Mutating a nanobody against a bacterial glutaredoxin domain

The target is a bacterial glutaredoxin domain-containing protein.

Target sequence: MEYNLFIGKDCHDCQKVVEFIVKNELKVDIINLDEDDATEPPVQIFVRPALFVKGGLKAYGTDIIAYLKQNN

Starting nanobody, numbered sequentially like the target: EVQLVESGGGLVQAGGSLRLSCAASGFILRLGDQYWYRQAPGKEREWVAAIFKSGGTEYADSVKGRFTISRDNSKNTVYLQMNSLKPEDTAVYYCNVNNTVVRGFTLDYWGQGTQVTVSS

Computed backbone of the complex, before any changes:
């Protein structure tokens, strides 16, 4: 999957970004880091949500929405 | 922003009918499950009916055979047809929409409610 979004529970910005993805039916692989079987991000992240594209970190938080609009 | 707007409530005599509507904006109903709940004064909120993404339906025993939930995907609206109304059906009726996107993460939205009053 080209887009990987790392999220967590009780994360307001995660809700906003996920709403945007679902509403626009975007093809994004979503990983909930608060699940014990979650895939680890390619590098350590300190802010959720985080968007990786082909293994490279591209955006955090609600900036992800702007990134997705520009590239989709 | 996601908004759910209920309408169709009002005052009706026992034995009558009402049709509730819940129009959604900012969310595609086809992608999730929809529910009706109700809350009578002094009582806990109770589930009434469900319509699933698949189109399958379920009803609480207290309304089975009298109420019908349906969805019109072209209008992004879910309905509750209420027939053979009883004073016990008096309540505020709430529309609920949810979508479990991944395990542990559900998008969940509630309307503000519409009053249904059934007089004897």
């Amino acid at each position: 999957m080209e887009y990987n979004l790392f999220i967590g529970k009780d994360c307001h910005d995660c809700q906003k970004v996920v709403e945007f993805i679902v509403k626009n039916e975007l093809k994004v692989d979503i990983i909930n880091l608060d699940e014990d079987d979650a895939t680890e991000p390619p590098v350590q992240i300190f802010v959720r949500p985080a968007l990786f594209v082909k293994g490279g970190l591209k955006a955090y938080g609600t900036d992800i929405i702007a990134y997705l609009k520009q590239n989709n | 922003e996601v908004q759910l707007v209920e309408s169709g409530g009002g005052l009706v005599q026992a034995g009558g009918s009402l049709r509730l509507s819940c129009a959604a904006s900012g969310f595609i109903l086809r992608l999730g499950d929809q529910y009706w709940y109700r809350q009578a004064p002094g009582k806990e909120r109770e589930w009434v009916a469900a319509i699933f993404k698949s189109g399958g339906t379920e009803y609480a025993d207290s309304v089975k055979g009298r109420f019908t939930i349906s969805r019109d995907n072209s209008k992004n609206t879910v309905y509750l047809q209420m027939n053979s109304l009883k004073p016990e059906d008096t309540a505020v009726y709430y529309c609920n929409v949810n979508n479990t996107v991944v395990r542990g993460f559900t998008l969940d939205y509630w309307g503000q409610g519409t009053q249904v009053t059934v007089s004897s």

Every structure here is predicted, and every change in binding is a computational model's judgment of those structures rather than a measurement.

The first variant combines I28→T in the nanobody's CDR1 loop with V101→P, V102→A and R103→K in CDR3. Beforehand, I28 grazes the target's K23, V101 rests on its helical V18 and V22, and V102 meets its strand residue I30. R103 lies against target E35, forms salt bridges with E35 and D37, and makes a backbone hydrogen bond to N32.

The combination is likely an improvement and becomes the current lead. T28 has no lasting contact, P101 and A102 keep their partners, and K103 loses only the E35 salt bridge. Nanobody residues F27, L31 and L107 gain contacts with target V22, E25 and Q15, respectively. Proline may stiffen the loop helpfully, but no single mutation can take the credit.

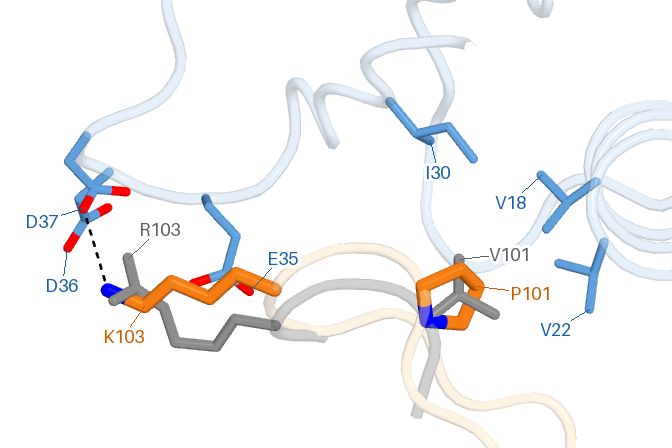
R103→K and V101→P near target V18, V22, I30, E35 and D37, with old side chains gray, new ones orange and target residues blue. The close-ups each come from a single predicted structure, whose polar contacts are dashed; the discussion ignores those that don't recur across predictions.

Next, L31→Y replaces a CDR1 leucine that touches target V22 and E25. This variant brings a predicted loss of affinity. Tyrosine keeps E25 but loses V22, suggesting that its long, flat ring fits this spot less well than leucine.

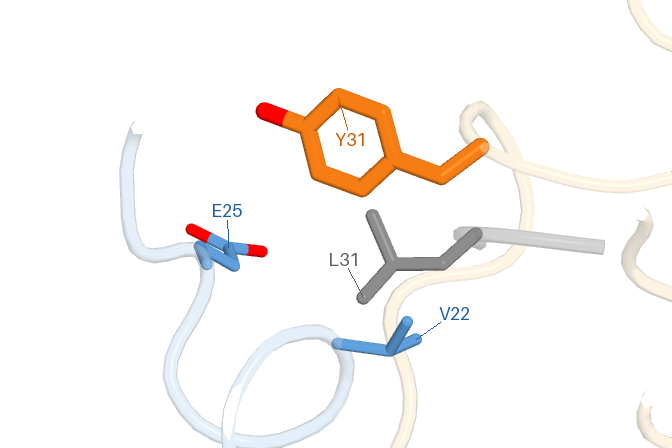
L31→Y beside target V22 and E25.

F105→I alters the CDR3 phenylalanine nestled among the target's I7, C14, Q15 and V18. Here the call is that predicted binding is sharply down. The model cannot place the nanobody with confidence. Isoleucine is also hydrophobic, so the site probably needs the ring's size and shape too.

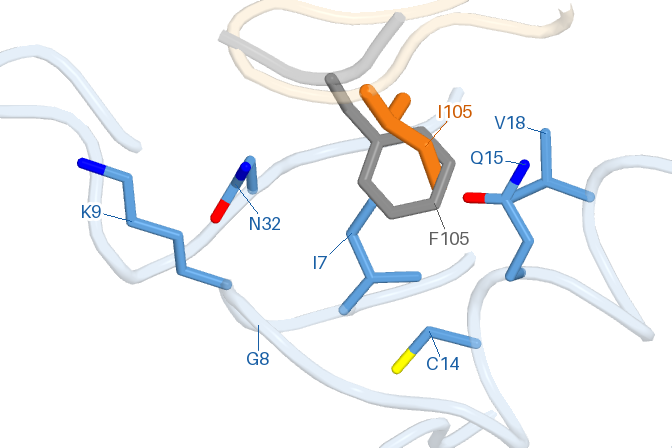
F105→I among target I7, C14, Q15 and V18.

L107→N changes a CDR3 leucine lying along the target helix at Q15, V18, E19 and V22. It is likely a major setback, with no reliable docking. Asparagine is close to leucine in size, but its amide presumably makes a poor cover for two nonpolar valines.

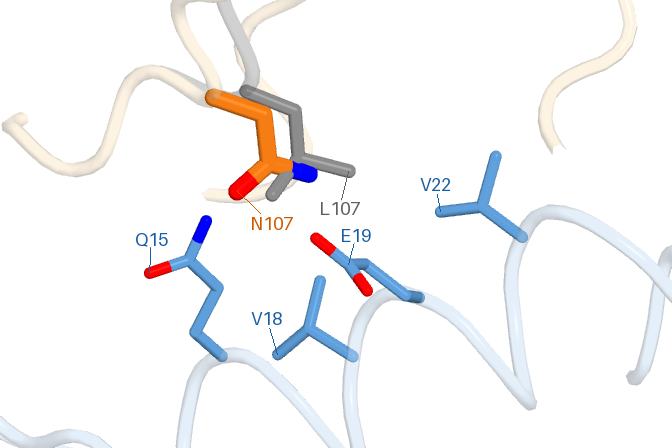
L107→N against target Q15, V18, E19 and V22.

Another variant joins F27→Y, T28→Q, A102→Y and F105→N. In the current lead, F27 touches target V22, T28 has no regular partner, A102 meets I30, and F105 occupies the site around I7 and V18. The result is a large predicted affinity loss, and the complex becomes uncertain. Removing the ring at 105 is a plausible cause, though the other mutations may contribute.

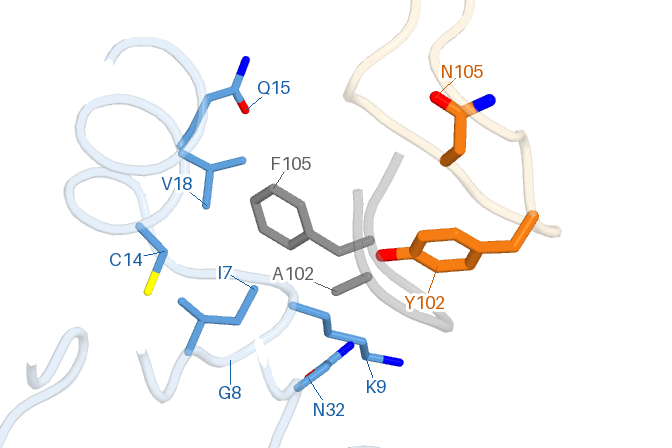
F105→N and A102→Y, laid onto the current lead's pose, near target I7, C14, Q15 and V18.

G26→E, F27→Y, L31→V and A102→E come together next. The original residues respectively brush target K23, touch V22, span V22 and E25, and rest on I30. Binding is computed to be far down, with no dependable pose. A charge beside I30 or a shorter side chain at 31 could hurt, but the effects cannot be separated.

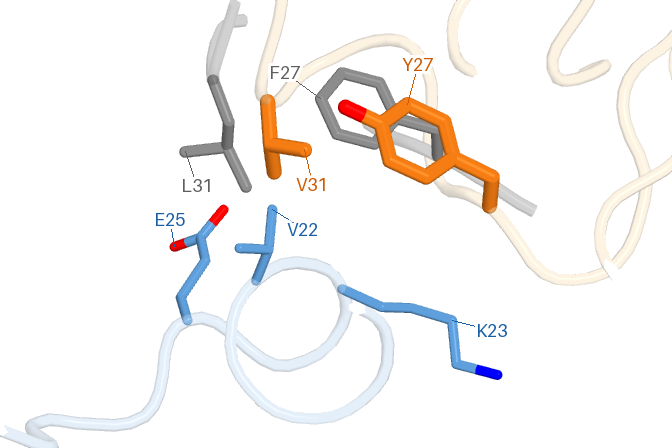
L31→V and F27→Y near target V22, K23 and E25.

A102→W exchanges the alanine against target I30 for the largest side chain. This is likely a severe setback, and the model finds no convincing arrangement. Valine fits here in the starting design, so the position seems to have some room, but too little for tryptophan.

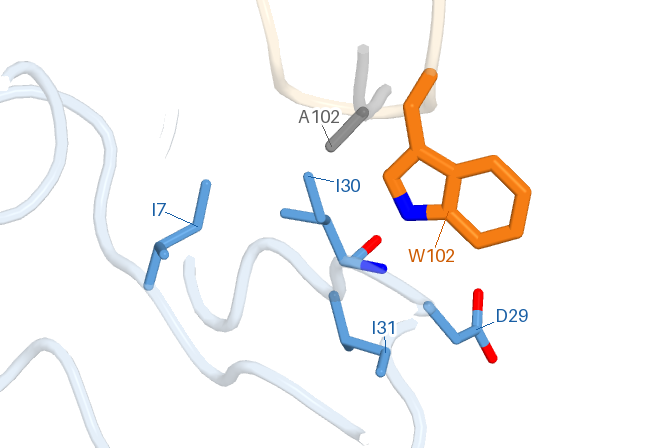
A102→W, overlaid on the current lead's pose, by target I7, D29, I30 and I31.

The next variant carries G32→A, S54→N (in CDR2), K103→R and T106→K. Of the original residues, only K103 consistently reaches the target, at N32, E35 and D37. Predicted affinity is roughly at parity, so the current lead stays. Arginine restores the E35 salt bridge and the nanobody's Y109 gains packing against target E19, while the other mutated positions stay disengaged. Either positive residue appears to suit this acidic loop.

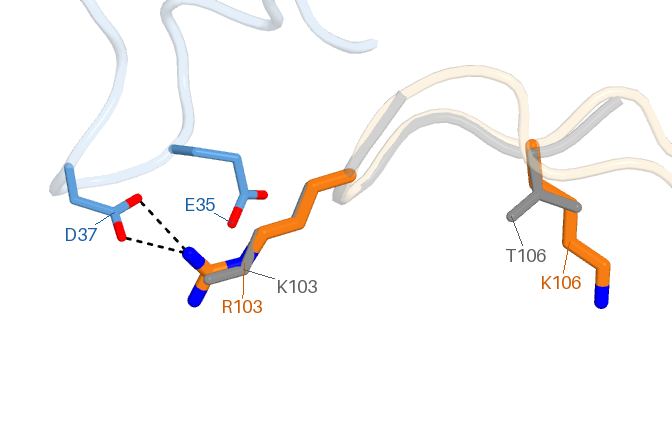
K103→R and T106→K, with target E35 and D37.

F105→H puts a different ring in place of the one contacting target I7, C14, Q15 and V18. The model's call is that binding is steeply down, with no trustworthy placement. Histidine is smaller and more polar, so aromatic character alone seems insufficient.

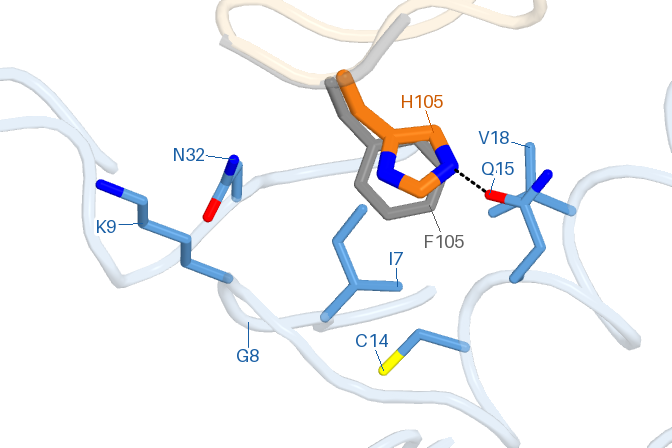
F105→H among target I7, C14, Q15 and V18.

A102→P again changes the alanine facing target I30. It is likely a large setback, leaving the binding mode unresolved. Proline removes a backbone NH and, directly after the nanobody's P101, may force the loop into an unsuitable shape.

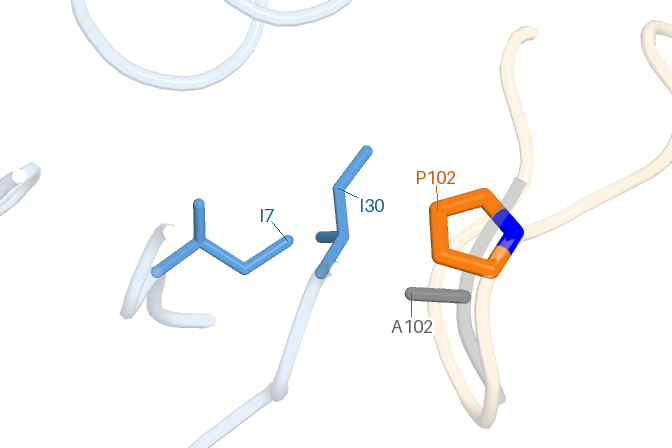
A102→P beside target I7 and I30.

N99→V swaps a CDR3 asparagine that only skims target V22. The variant shows a predicted affinity gain and becomes the current lead. Valine also just skims V22, and the nanobody's L31 loses its contact there, so the contacts do not explain the gain. An effect on loop shape is one possibility.

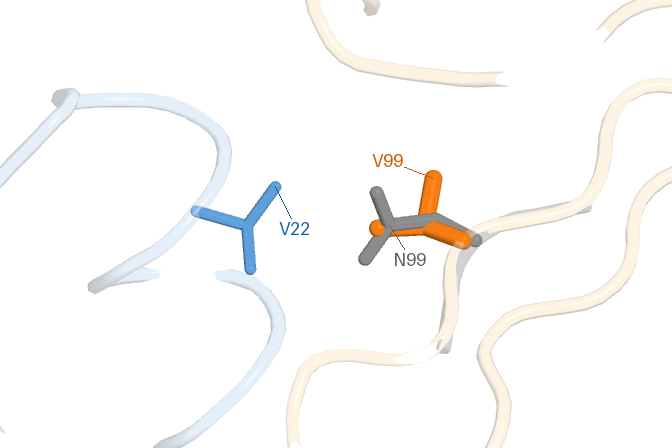
N99→V near target V22.

F105→Y adds a hydroxyl to the ring that sits against target I7, C14, Q15 and V18. The prediction here is that binding is about flat, and phenylalanine stays. Tyrosine keeps I7 and V18, trades packing on C14 and Q15 for K9, and hydrogen-bonds to the Q15 backbone. A six-membered aromatic ring appears to be what this site needs.

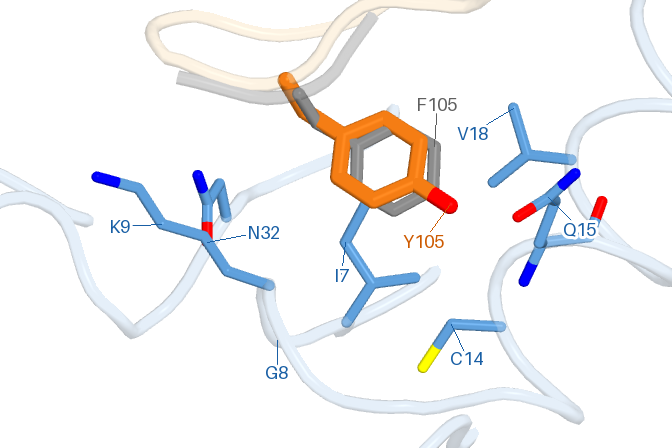
F105→Y among target I7, K9, C14, Q15 and V18.

R30→Y replaces the CDR1 arginine that forms a salt bridge with target E25. It is likely a wash and is not carried forward. Tyrosine hardly reaches E25, which suggests that the salt bridge adds little, as is common for ion pairs exposed to water.

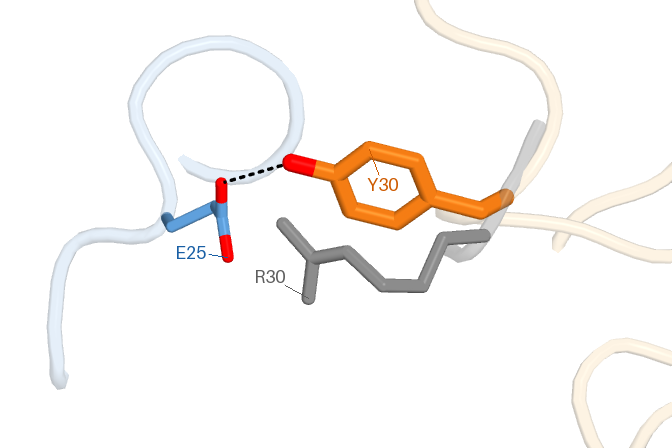
R30→Y beside target E25.

G26→R gives a long side chain to the CDR1 glycine that brushes target K23. This variant yields a predicted gain in affinity and becomes the current lead. R26 makes a backbone hydrogen bond to K23, the nanobody's L31 regains target V22, and its T106 adds a backbone hydrogen bond to Q15. Since arginine and lysine are both positive, better seating of the loops is a likelier reason than attraction between them.

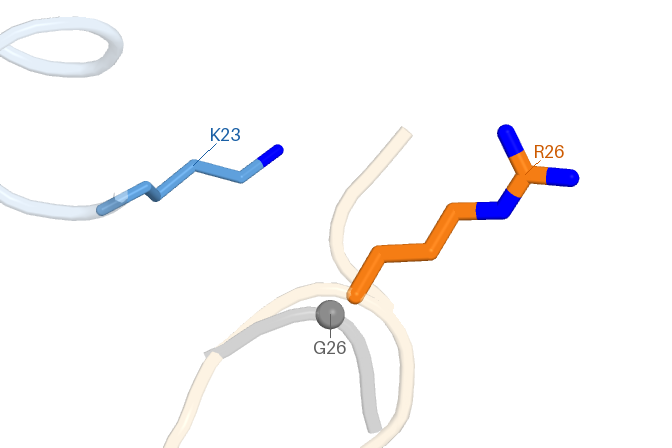
G26→R beside target K23.

L31→I, V99→I, P101→N and Y109→M are then tried together. L31 touches target V22 and E25, V99 skims V22, P101 covers V18 and V22, and CDR3's Y109 both leans on and hydrogen-bonds to E19. Modelled binding is heavily down, without a credible pose. Asparagine brings polarity to the valines and methionine lacks tyrosine's hydroxyl, but neither change is isolated.

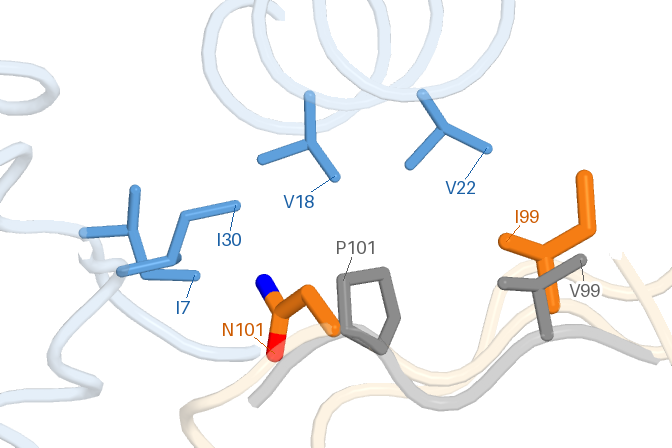
P101→N and V99→I, placed on the current lead's pose, near target I7, V18, V22 and I30.

A further variant combines F27→E, P101→Y, K103→N and Y109→K. Beforehand, F27 lies on target V22 and K23, P101 on V18 and V22, K103 reaches N32, E35 and D37, and Y109 holds E19. The set is likely a major setback, and its position on the target is uncertain. Lost nonpolar contact, crowding at 101 and the missing charge at 103 could each play a part.

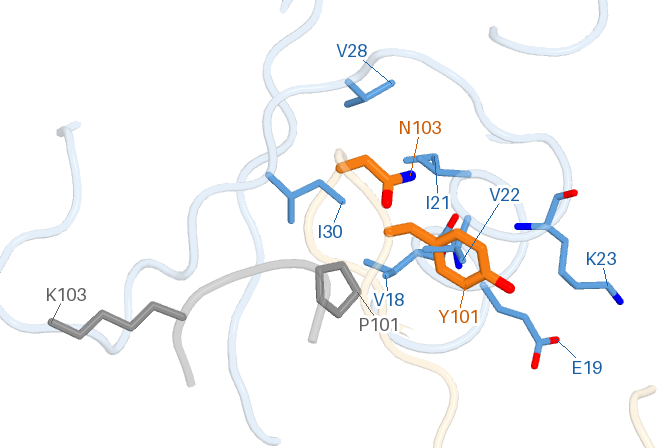
K103→N and P101→Y, superimposed on the current lead's pose, with target V18, E19, V22, K23 and I30.

F105→T puts a small polar residue where the ring meets target I7, C14, Q15 and V18. The predicted affinity loss is large, and no reliable complex emerges. Threonine probably leaves the site underfilled, consistent with only phenylalanine and tyrosine being tolerated among the residues tried.

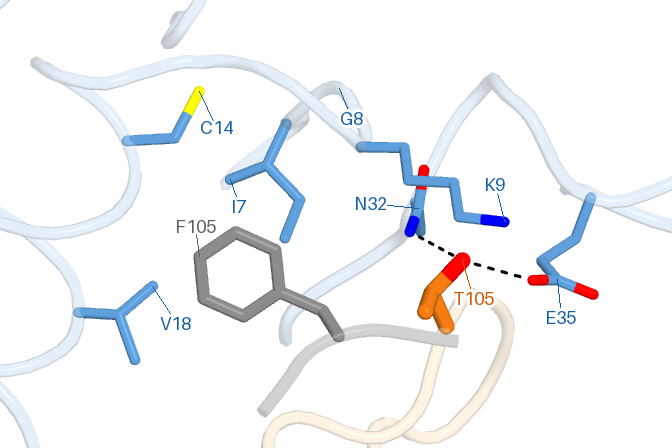
F105→T near target I7, C14 and V18.

P101→T replaces the proline on target V18 and V22. The computed call is that binding is far down. Threonine keeps V18 but loses V22, and the nanobody's T106 loses its hydrogen bond to target Q15. The similarly shaped starting valine reaches both target valines, so the polar hydroxyl may be to blame, along with losing proline's rigidity.

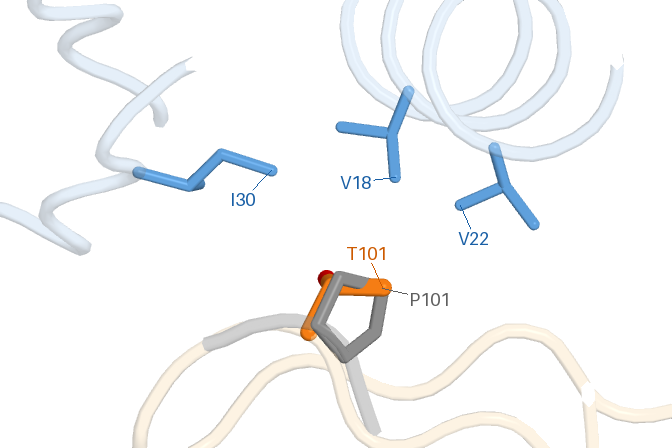
P101→T near target V18, V22 and I30.

The best design overall carries G26→R, I28→T, N99→V, V101→P, V102→A and R103→K. Its interface is modelled with confidence, and it is predicted to bind far better than the starting nanobody.

Final sequence: EVQLVESGGGLVQAGGSLRLSCAASRFTLRLGDQYWYRQAPGKEREWVAAIFKSGGTEYADSVKGRFTISRDNSKNTVYLQMNSLKPEDTAVYYCNVNVTPAKGFTLDYWGQGTQVTVSS

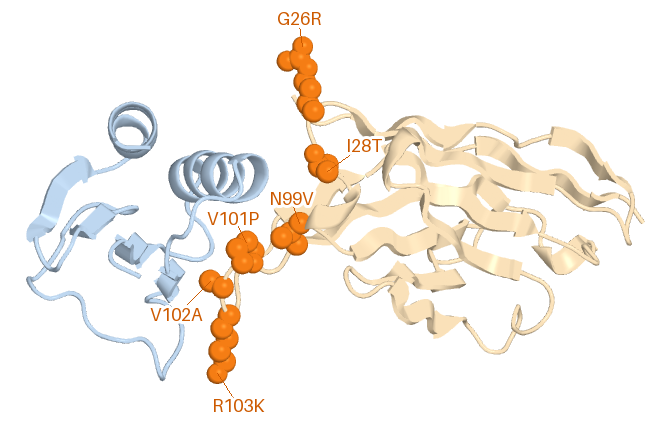
The whole final complex, with the target pale blue, the nanobody pale orange and side chains that differ from the start as orange spheres.

The predictions favor a binder whose CDR3 covers the target's nonpolar surface around I7, V18, V22 and I30. That means phenylalanine or tyrosine at nanobody position 105, leucine at 107, proline at 101 and a small residue such as alanine at 102. Around this core, lysine or arginine at 103 suits the target's acidic E35 and D37, and the nanobody's Y109 pairs with target E19, though it is never tested alone. The predictions also favor the nanobody's R26, L31 and V99, while the salt bridge from its R30 seems dispensable. They argue against smaller side chains at 105, polar replacements at 101 or 107, tryptophan or proline at 102, and tyrosine at 31.